# A helical minibinder on the strands of a PilZ domain protein

The surface covered here is a patch of β-strands and adjoining loops, where hydrophobic side chains lie among charged, mostly acidic ones. It belongs to a PilZ domain-containing protein from Novosphingobium, and a 92-residue minibinder meets it mainly with helices 1 and 4. None of these binders has been made or assayed, so all structures and outcomes are computed.

Target sequence: MTTGRRGNGRLHVRLPARLVTHTATRQVVLSDLSCNGARVLMHEPLAIGCEVVLEWDRFDAFGTVVWCHADRSGIAFIDPVEKAVLIATRALDDRARLPQDRELVRQVAKRWVEGSARL

Starting binder: QKEDDEREARRIWRRFRIIARWLEKSSDDDDAREIREIIERFREDGNFDFRRLYEFVDALIENYGDRLDDGLRRIFRKLERYIRKRLEREKR

Structure prediction before any mutation:
Amino acid sequence: MTTGRRGNGRLHVRLPARLVTHTATRQVVLSDLSCNGARVLMHEPLAIGCEVVLEWDRFDAFGTVVWCHADRSGIAFIDPVEKAVLIATRALDDRARLPQDRELVRQVAKRWVEGSARL
Amino acid sequence: QKEDDEREARRIWRRFRIIARWLEKSSDDDDAREIREIIERFREDGNFDFRRLYEFVDALIENYGDRLDDGLRRIFRKLERYIRKRLEREKR
Repeated sequence: MTTGRRGNGRLHVRLPARLVTHTATRQVVLSDLSCNGARVLMHEPLAIGCEVVLEWDRFDAFGTVVWCHADRSGIAFIDPVEKAVLIATRALDDRARLPQDRELVRQVAKRWVEGSARL
Repeated sequence: QKEDDEREARRIWRRFRIIARWLEKSSDDDDAREIREIIERFREDGNFDFRRLYEFVDALIENYGDRLDDGLRRIFRKLERYIRKRLEREKR
């Protein structure tokens, strides 16, 4: 059960991401990713049942908000993301952690707090 | 082979259906009805191939593409580009 569909493939990450809805695009932090879903951090939760597209780096995934608790929200994907996407996302997160002072990760987080990473 | 292609087309259609519902929600009653008719016509044929999917997408873009905000437009263009590349592969 450790590498099967039920118990493995969840990445713990900290990456900039966007949630796209029919009315707006929000900047969020992708904190967990699996083939079937994600957890994001955001200031104001979306309603449970809200349809969203999660975008990070060059990837996107369609899903719905299935739970929220404090600043954390869970998204269930309508289709599983490919394993190659998980591998690439892991590499992105590894690169963000390479510097000892974490300057790149700090700059991304600073931009989100200030709103300058929008885009 | 054929089953894999059909499964992929169904996956892409589900994504476009979500976008179509978003357009429907943001449209007046007449446009919303037309969007629903386009969706239903695609479903009634029951044949999921990439050419039919492209025609469905093209109808939505031509008639309603101006209503998408930048985020939705970006996602829509990615999906449309994917379908177009698949059609180019099939011509070979």

All mutations are in the binder. Each candidate is built from and compared with the baseline, the best design so far, and its mutations are kept only if it improves on that baseline.

## The strand face and its edges

What does Ile18His + Leu79Phe do? It is predicted to bind far worse. Binder Ile18 lies against target Glu51, Phe62 and Ile78, while binder Leu79 only grazes Phe62. The candidate has no reliable modelled placement, so either a polar histidine on this hydrophobic patch or the bulkier phenylalanine could be responsible.

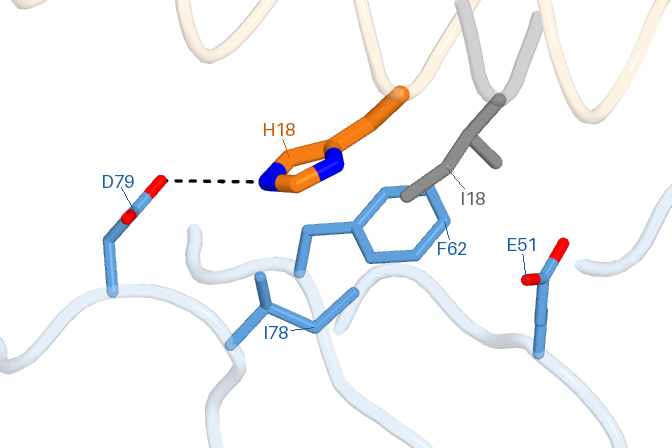
Ile18His near target Glu51, Phe62, Ile78 and Asp79, with the old side chain gray, the new one orange and target residues blue. Each close-up shows one of several predicted models, with close polar atoms joined by dashes; some don't hold up in repeat predictions, and the text doesn't count them.

How does Gly71Asp, in helix 4, fare? It outperforms in silico and becomes the baseline. Glycine merely brushes target Val20 and Thr25. Aspartate packs against both, hydrogen-bonds to Thr25 and forms a salt bridge with target Arg18, so the gain probably comes from giving these polar groups a partner.

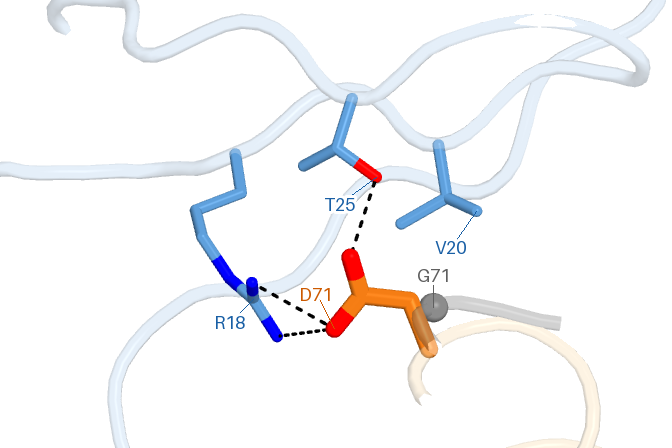
Gly71Asp with target Arg18, Val20 and Thr25.

What follows from Arg14Asn + Arg15Ile + Ile19Leu? Predicted binding weakens sharply, and no dependable pose emerges. In the baseline, both binder arginines form salt bridges with target Asp79, and binder Arg15 and Ile19 rest on target Phe62. Removing both positive charges is a plausible cause, though the mutations are not separated here.

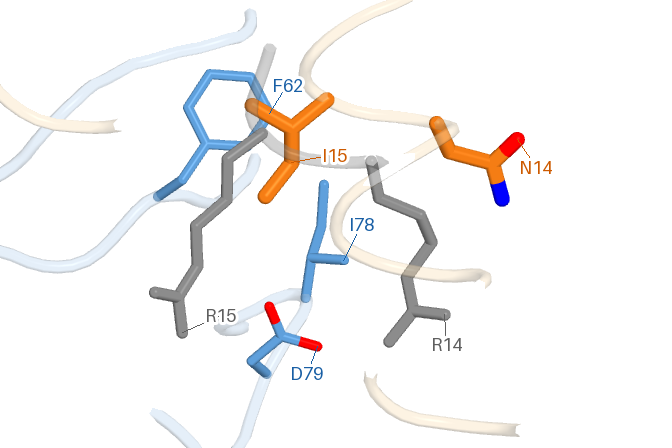
Arg15Ile and Arg14Asn near target Phe62, Ile78 and Asp79.

What is the effect of Asp5Arg + Ala9Leu + Leu72Ala? This candidate is predicted to bind far better, and all three mutations are carried forward. Binder positions 5 and 9 make no lasting target contact before or after. Leu72 packs on target Val20, whereas alanine only skims Val20 and Thr21.

Elsewhere in the binder, Trp22 gains a hydrogen bond to the backbone of target Glu51, Arg21 adds packing against that residue, and Ile75 leaves target Glu55. A smaller residue at 72 may let the helices settle differently, but the credit belongs to the group.

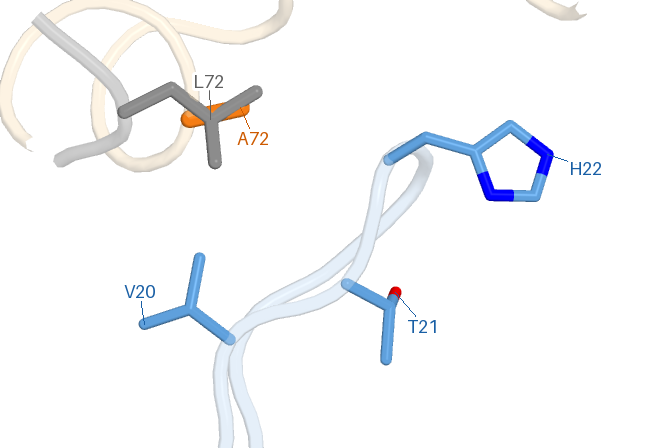
Leu72Ala with target Val20, Thr21 and His22.

## Helix 1 across the strands and loops

Does Arg14Lys change anything? Predicted binding stays about level, so arginine remains. Lysine preserves the salt bridge with target Asp79, and also packs on target Ile78 and hydrogen-bonds to its backbone. These additions bring no evident benefit.

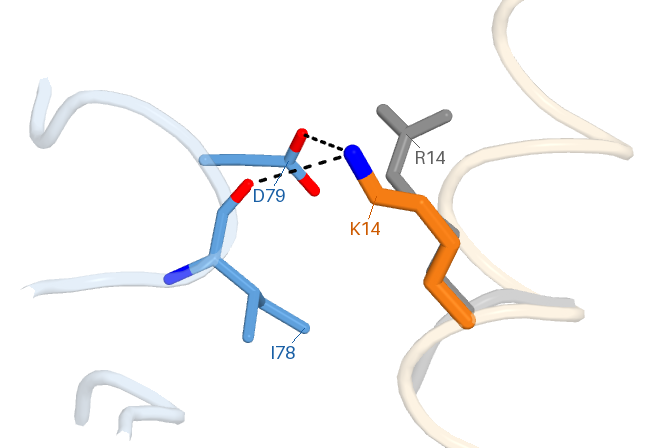
Arg14Lys with target Ile78 and Asp79.

Where does Arg15Ala + Lys25Arg + Ser26Ala lead? It underperforms badly in silico. Binder Ala15 still touches target Phe62 but cannot bridge to Asp79. Arg25 rests on target His22 as lysine does, and position 26 loses its faint contact there. The change at 15 is the likeliest culprit, although it is not isolated.

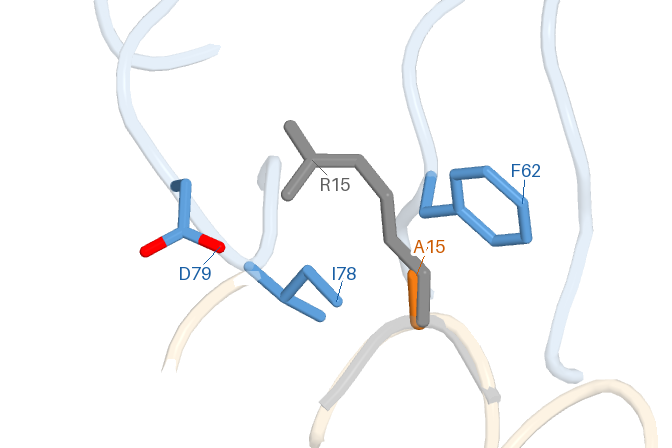
Arg15Ala with target Phe62, Ile78 and Asp79.

What about Trp22Phe + Asp49Asn? The pair is predicted to weaken binding greatly. Binder Trp22 spreads over target Val20, Thr21, His22, Glu51, Val52 and Val53. The smaller phenylalanine loses Val20 and Val52 and, lacking a ring NH, the hydrogen bond to the Glu51 backbone. Binder Ile75 regains target Glu55, and position 49 stays clear of the target, so suspicion falls on the ring swap.

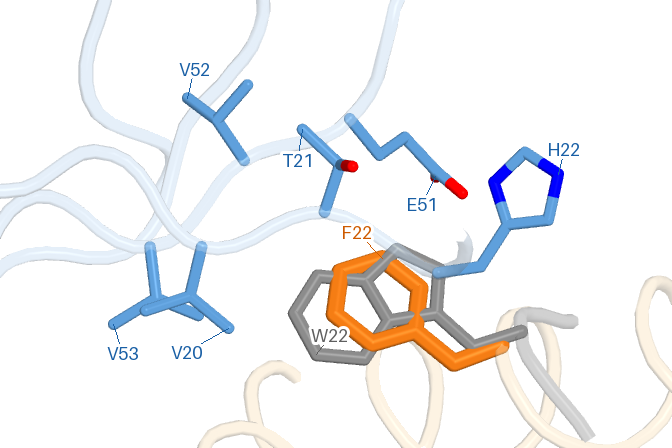
Trp22Phe with target Val20, Thr21, His22, Glu51, Val52 and Val53.

How does Arg15Leu behave by itself? It is predicted to bind much worse. Leucine gives up arginine's contacts with target Phe62 and Asp79, packing on Ile78 instead, and the binder shifts. Binder Arg11 and Arg14 find new contacts with target Ile78 and Thr64, respectively, but Arg14 loses Asp79, Ile18 loses Ile78 and Ile19 loses Phe62. A long, positive side chain at 15 seems to hold helix 1 in register.

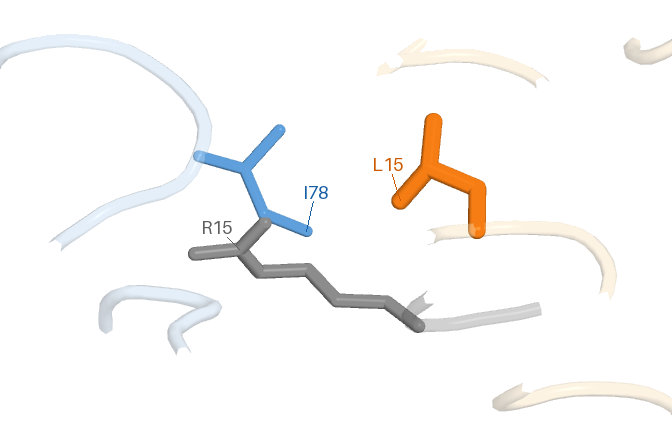
Arg15Leu with target Ile78, the old binder laid onto the new pose.

## The rim and the adjoining hydrophobic patch

What comes of Arg14His + Asp69Thr? Together they are predicted to strengthen binding, and they form the next baseline. Binder His14 replaces a salt bridge to target Asp79 with a hydrogen bond. In a binder loop, Asp69 only grazes target His22 and Thr23, while threonine packs on Thr23. That closer fit may help, but either mutation could supply the gain.

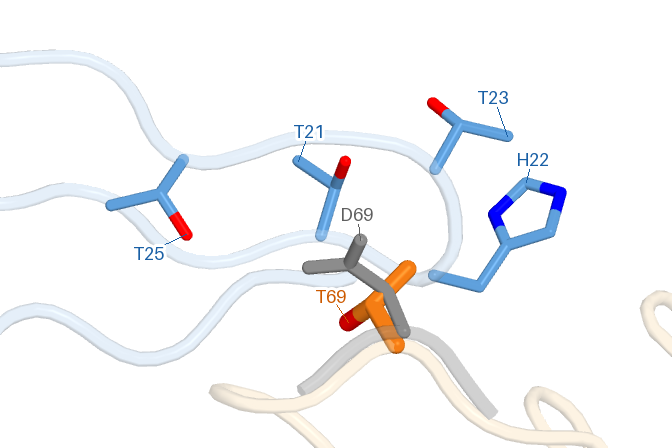
Asp69Thr with target Thr21, His22, Thr23 and Thr25.

How does Arg11Gln + Arg15Lys + Ile18Phe compare? It roughly ties in silico and is set aside. Binder Gln11 retains packing on target Asp79 but loses the salt bridge that Arg11 now makes with Glu82. Lys15 rests on target Phe62 like arginine, which in this baseline no longer bridges to Asp79.

Phe18 extends isoleucine's footprint to target Val52, Val53 and Gly63. Binder Lys25 gains a salt bridge with target Glu51, while Trp22 loses its hydrogen bond to that residue's backbone. Gains and losses may cancel.

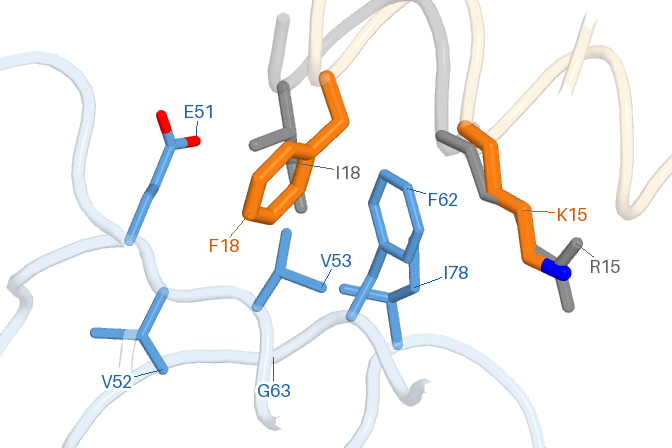
Ile18Phe and Arg15Lys with target Glu51, Val52, Val53, Phe62, Gly63 and Ile78.

What does Arg11Gln do alone? It leaves predicted binding essentially unchanged. The salt bridge to target Glu82 disappears, packing on Asp79 persists, and binder His14 adds packing there. The bridge appears dispensable, perhaps because water competes for charges at the rim.

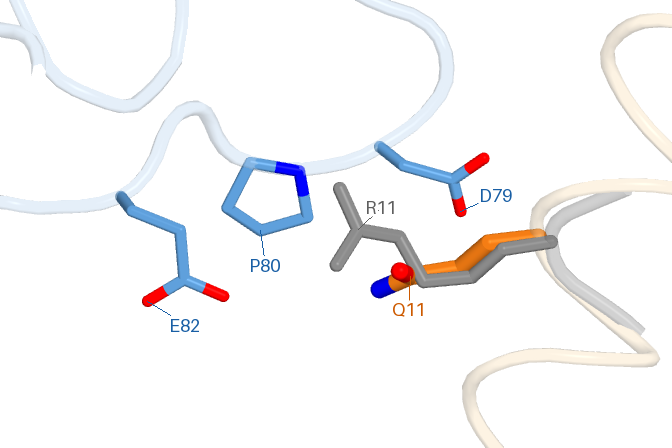
Arg11Gln with target Asp79, Pro80 and Glu82.

And Ile19Leu on its own? It is predicted to bind about as well as the baseline. Both isomers pack on target Phe62; binder His14 gains packing on Asp79, and binder Asp71 slips off Val20. This suggests that the earlier failure of Arg14Asn + Arg15Ile + Ile19Leu came from the arginine mutations.

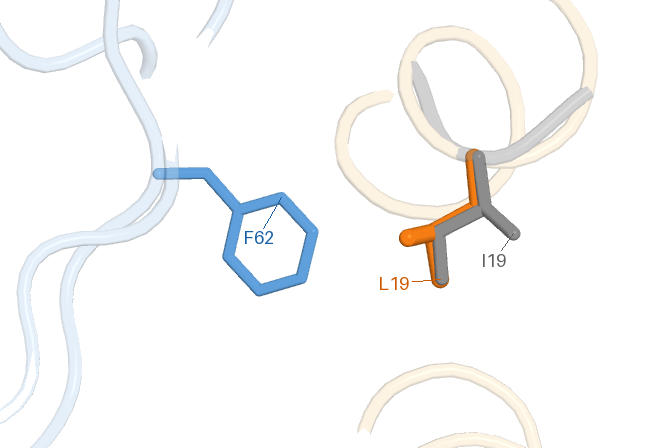
Ile19Leu with target Phe62.

## Helix 3 and the contacts of helix 1

What happens with Glu55Asp in the binder's helix 3? It performs much the same in silico. Neither side chain holds a contact with the target, and the charge is conserved.

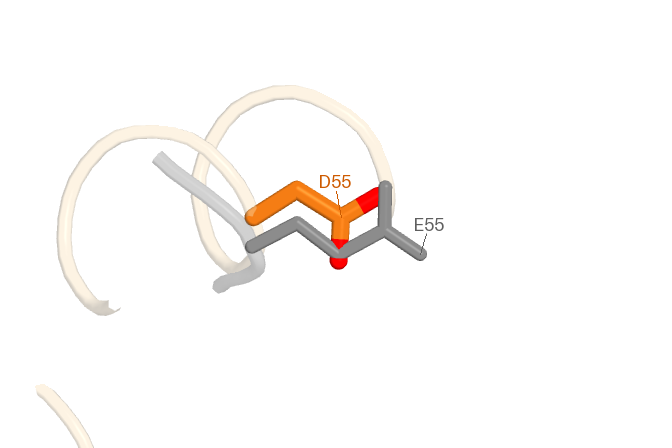
Glu55Asp, with no target residue close enough to draw.

What does Ile19Ala + Trp22Met produce? Predicted binding is far weaker. Alanine no longer reaches target Phe62. Methionine keeps target Val20, Thr21, His22 and Val52, but loses Val53 and the hydrogen bond to the Glu51 backbone.

Binder Thr69 also leaves target Thr23, and Asp71 loses its bridge to Arg18, although binder Lys78 gains one with target Glu55. Shrinking both hydrophobic side chains probably loosens the whole interface; their separate shares are unknown.

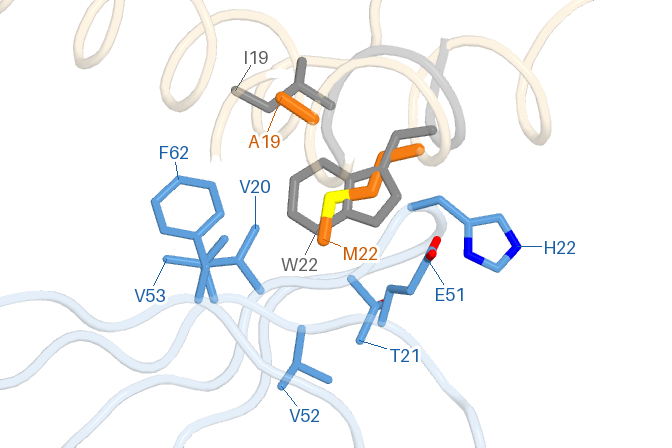
Trp22Met and Ile19Ala with target Val20, Thr21, His22, Glu51, Val52, Val53 and Phe62.

Does Tyr64Phe matter? The predictions show no real difference. This helix 3 position makes no steady target contact with or without its hydroxyl.

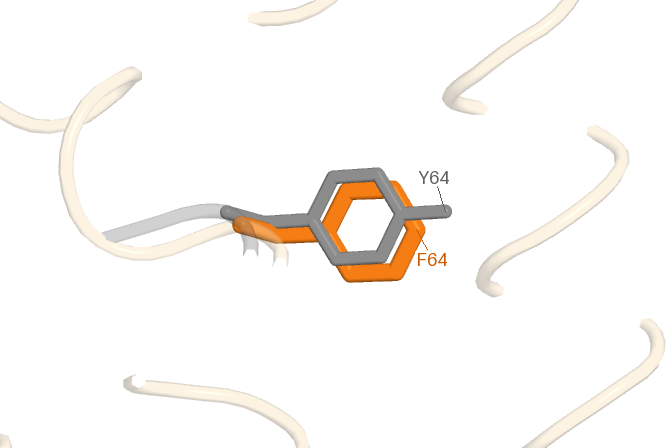
Tyr64Phe, with no target residue near enough to show.

How does Arg11Gln + Ile18Phe + Asp66His turn out? It is on a par with the baseline in silico and is not kept. Gln11 again gives up target Glu82, Phe18 again spreads onto target Val52, Val53 and Gly63, and position 66 stays off the target. Binder Lys25 bridges to target Glu51, and Trp22 trades its hydrogen bond to that residue's backbone for one to the side chain. Broader packing again yields no net gain.

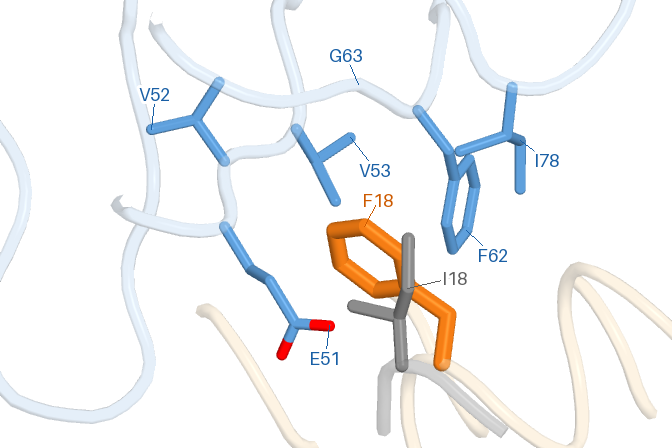
Ile18Phe with target Glu51, Val52, Val53, Phe62, Gly63 and Ile78.

## What this surface wants

The best design carries Asp5Arg + Ala9Leu + Arg14His + Asp69Thr + Gly71Asp + Leu72Ala. It is predicted to bind far better than the starting binder, with a confidently modelled interface.

Final binder: QKEDRERELRRIWHRFRIIARWLEKSSDDDDAREIREIIERFREDGNFDFRRLYEFVDALIENYGDRLTDDARRIFRKLERYIRKRLEREKR

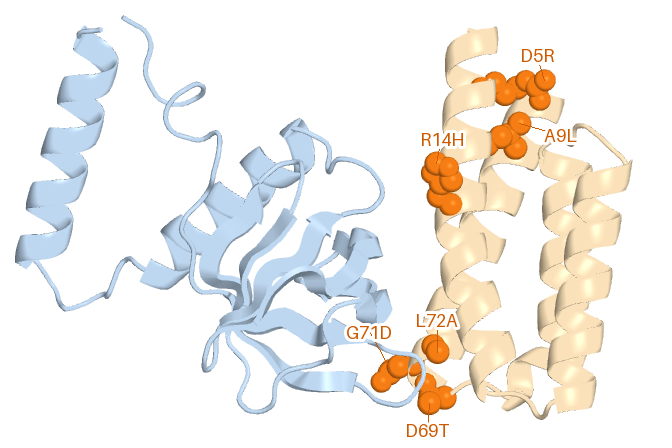
The final complex, with the target pale blue, the binder pale orange and side chains that differ from the start as orange spheres.

The predictions favor a hydrophobic center: tryptophan at binder position 22, spanning target Val20 to His22 and Val52 to Val53 while hydrogen-bonding to Glu51, with isoleucine or leucine at 19 against target Phe62. Position 18 suits isoleucine and tolerates phenylalanine in the combinations tried. Position 15 favors a long, positive side chain, arginine or possibly lysine.

Around that center, they favor aspartate at binder position 71, facing target Arg18 and Thr25, and a hydrogen-bond donor at 14 for target Asp79. His14, Thr69 and Ala72 are supported only as parts of groups. Binder Ile75 covers target Val20, Val53 and Phe62, while Arg21, Arg74 and Lys78 pair with target Glu51, Glu55 and Asp60, respectively, though none of these binder positions is varied.

The predictions argue against leucine at binder position 15. Less directly, they discourage alanine or isoleucine there, histidine at 18, alanine at 19 and smaller replacements for Trp22. Extra contacts alone do not ensure better predicted binding.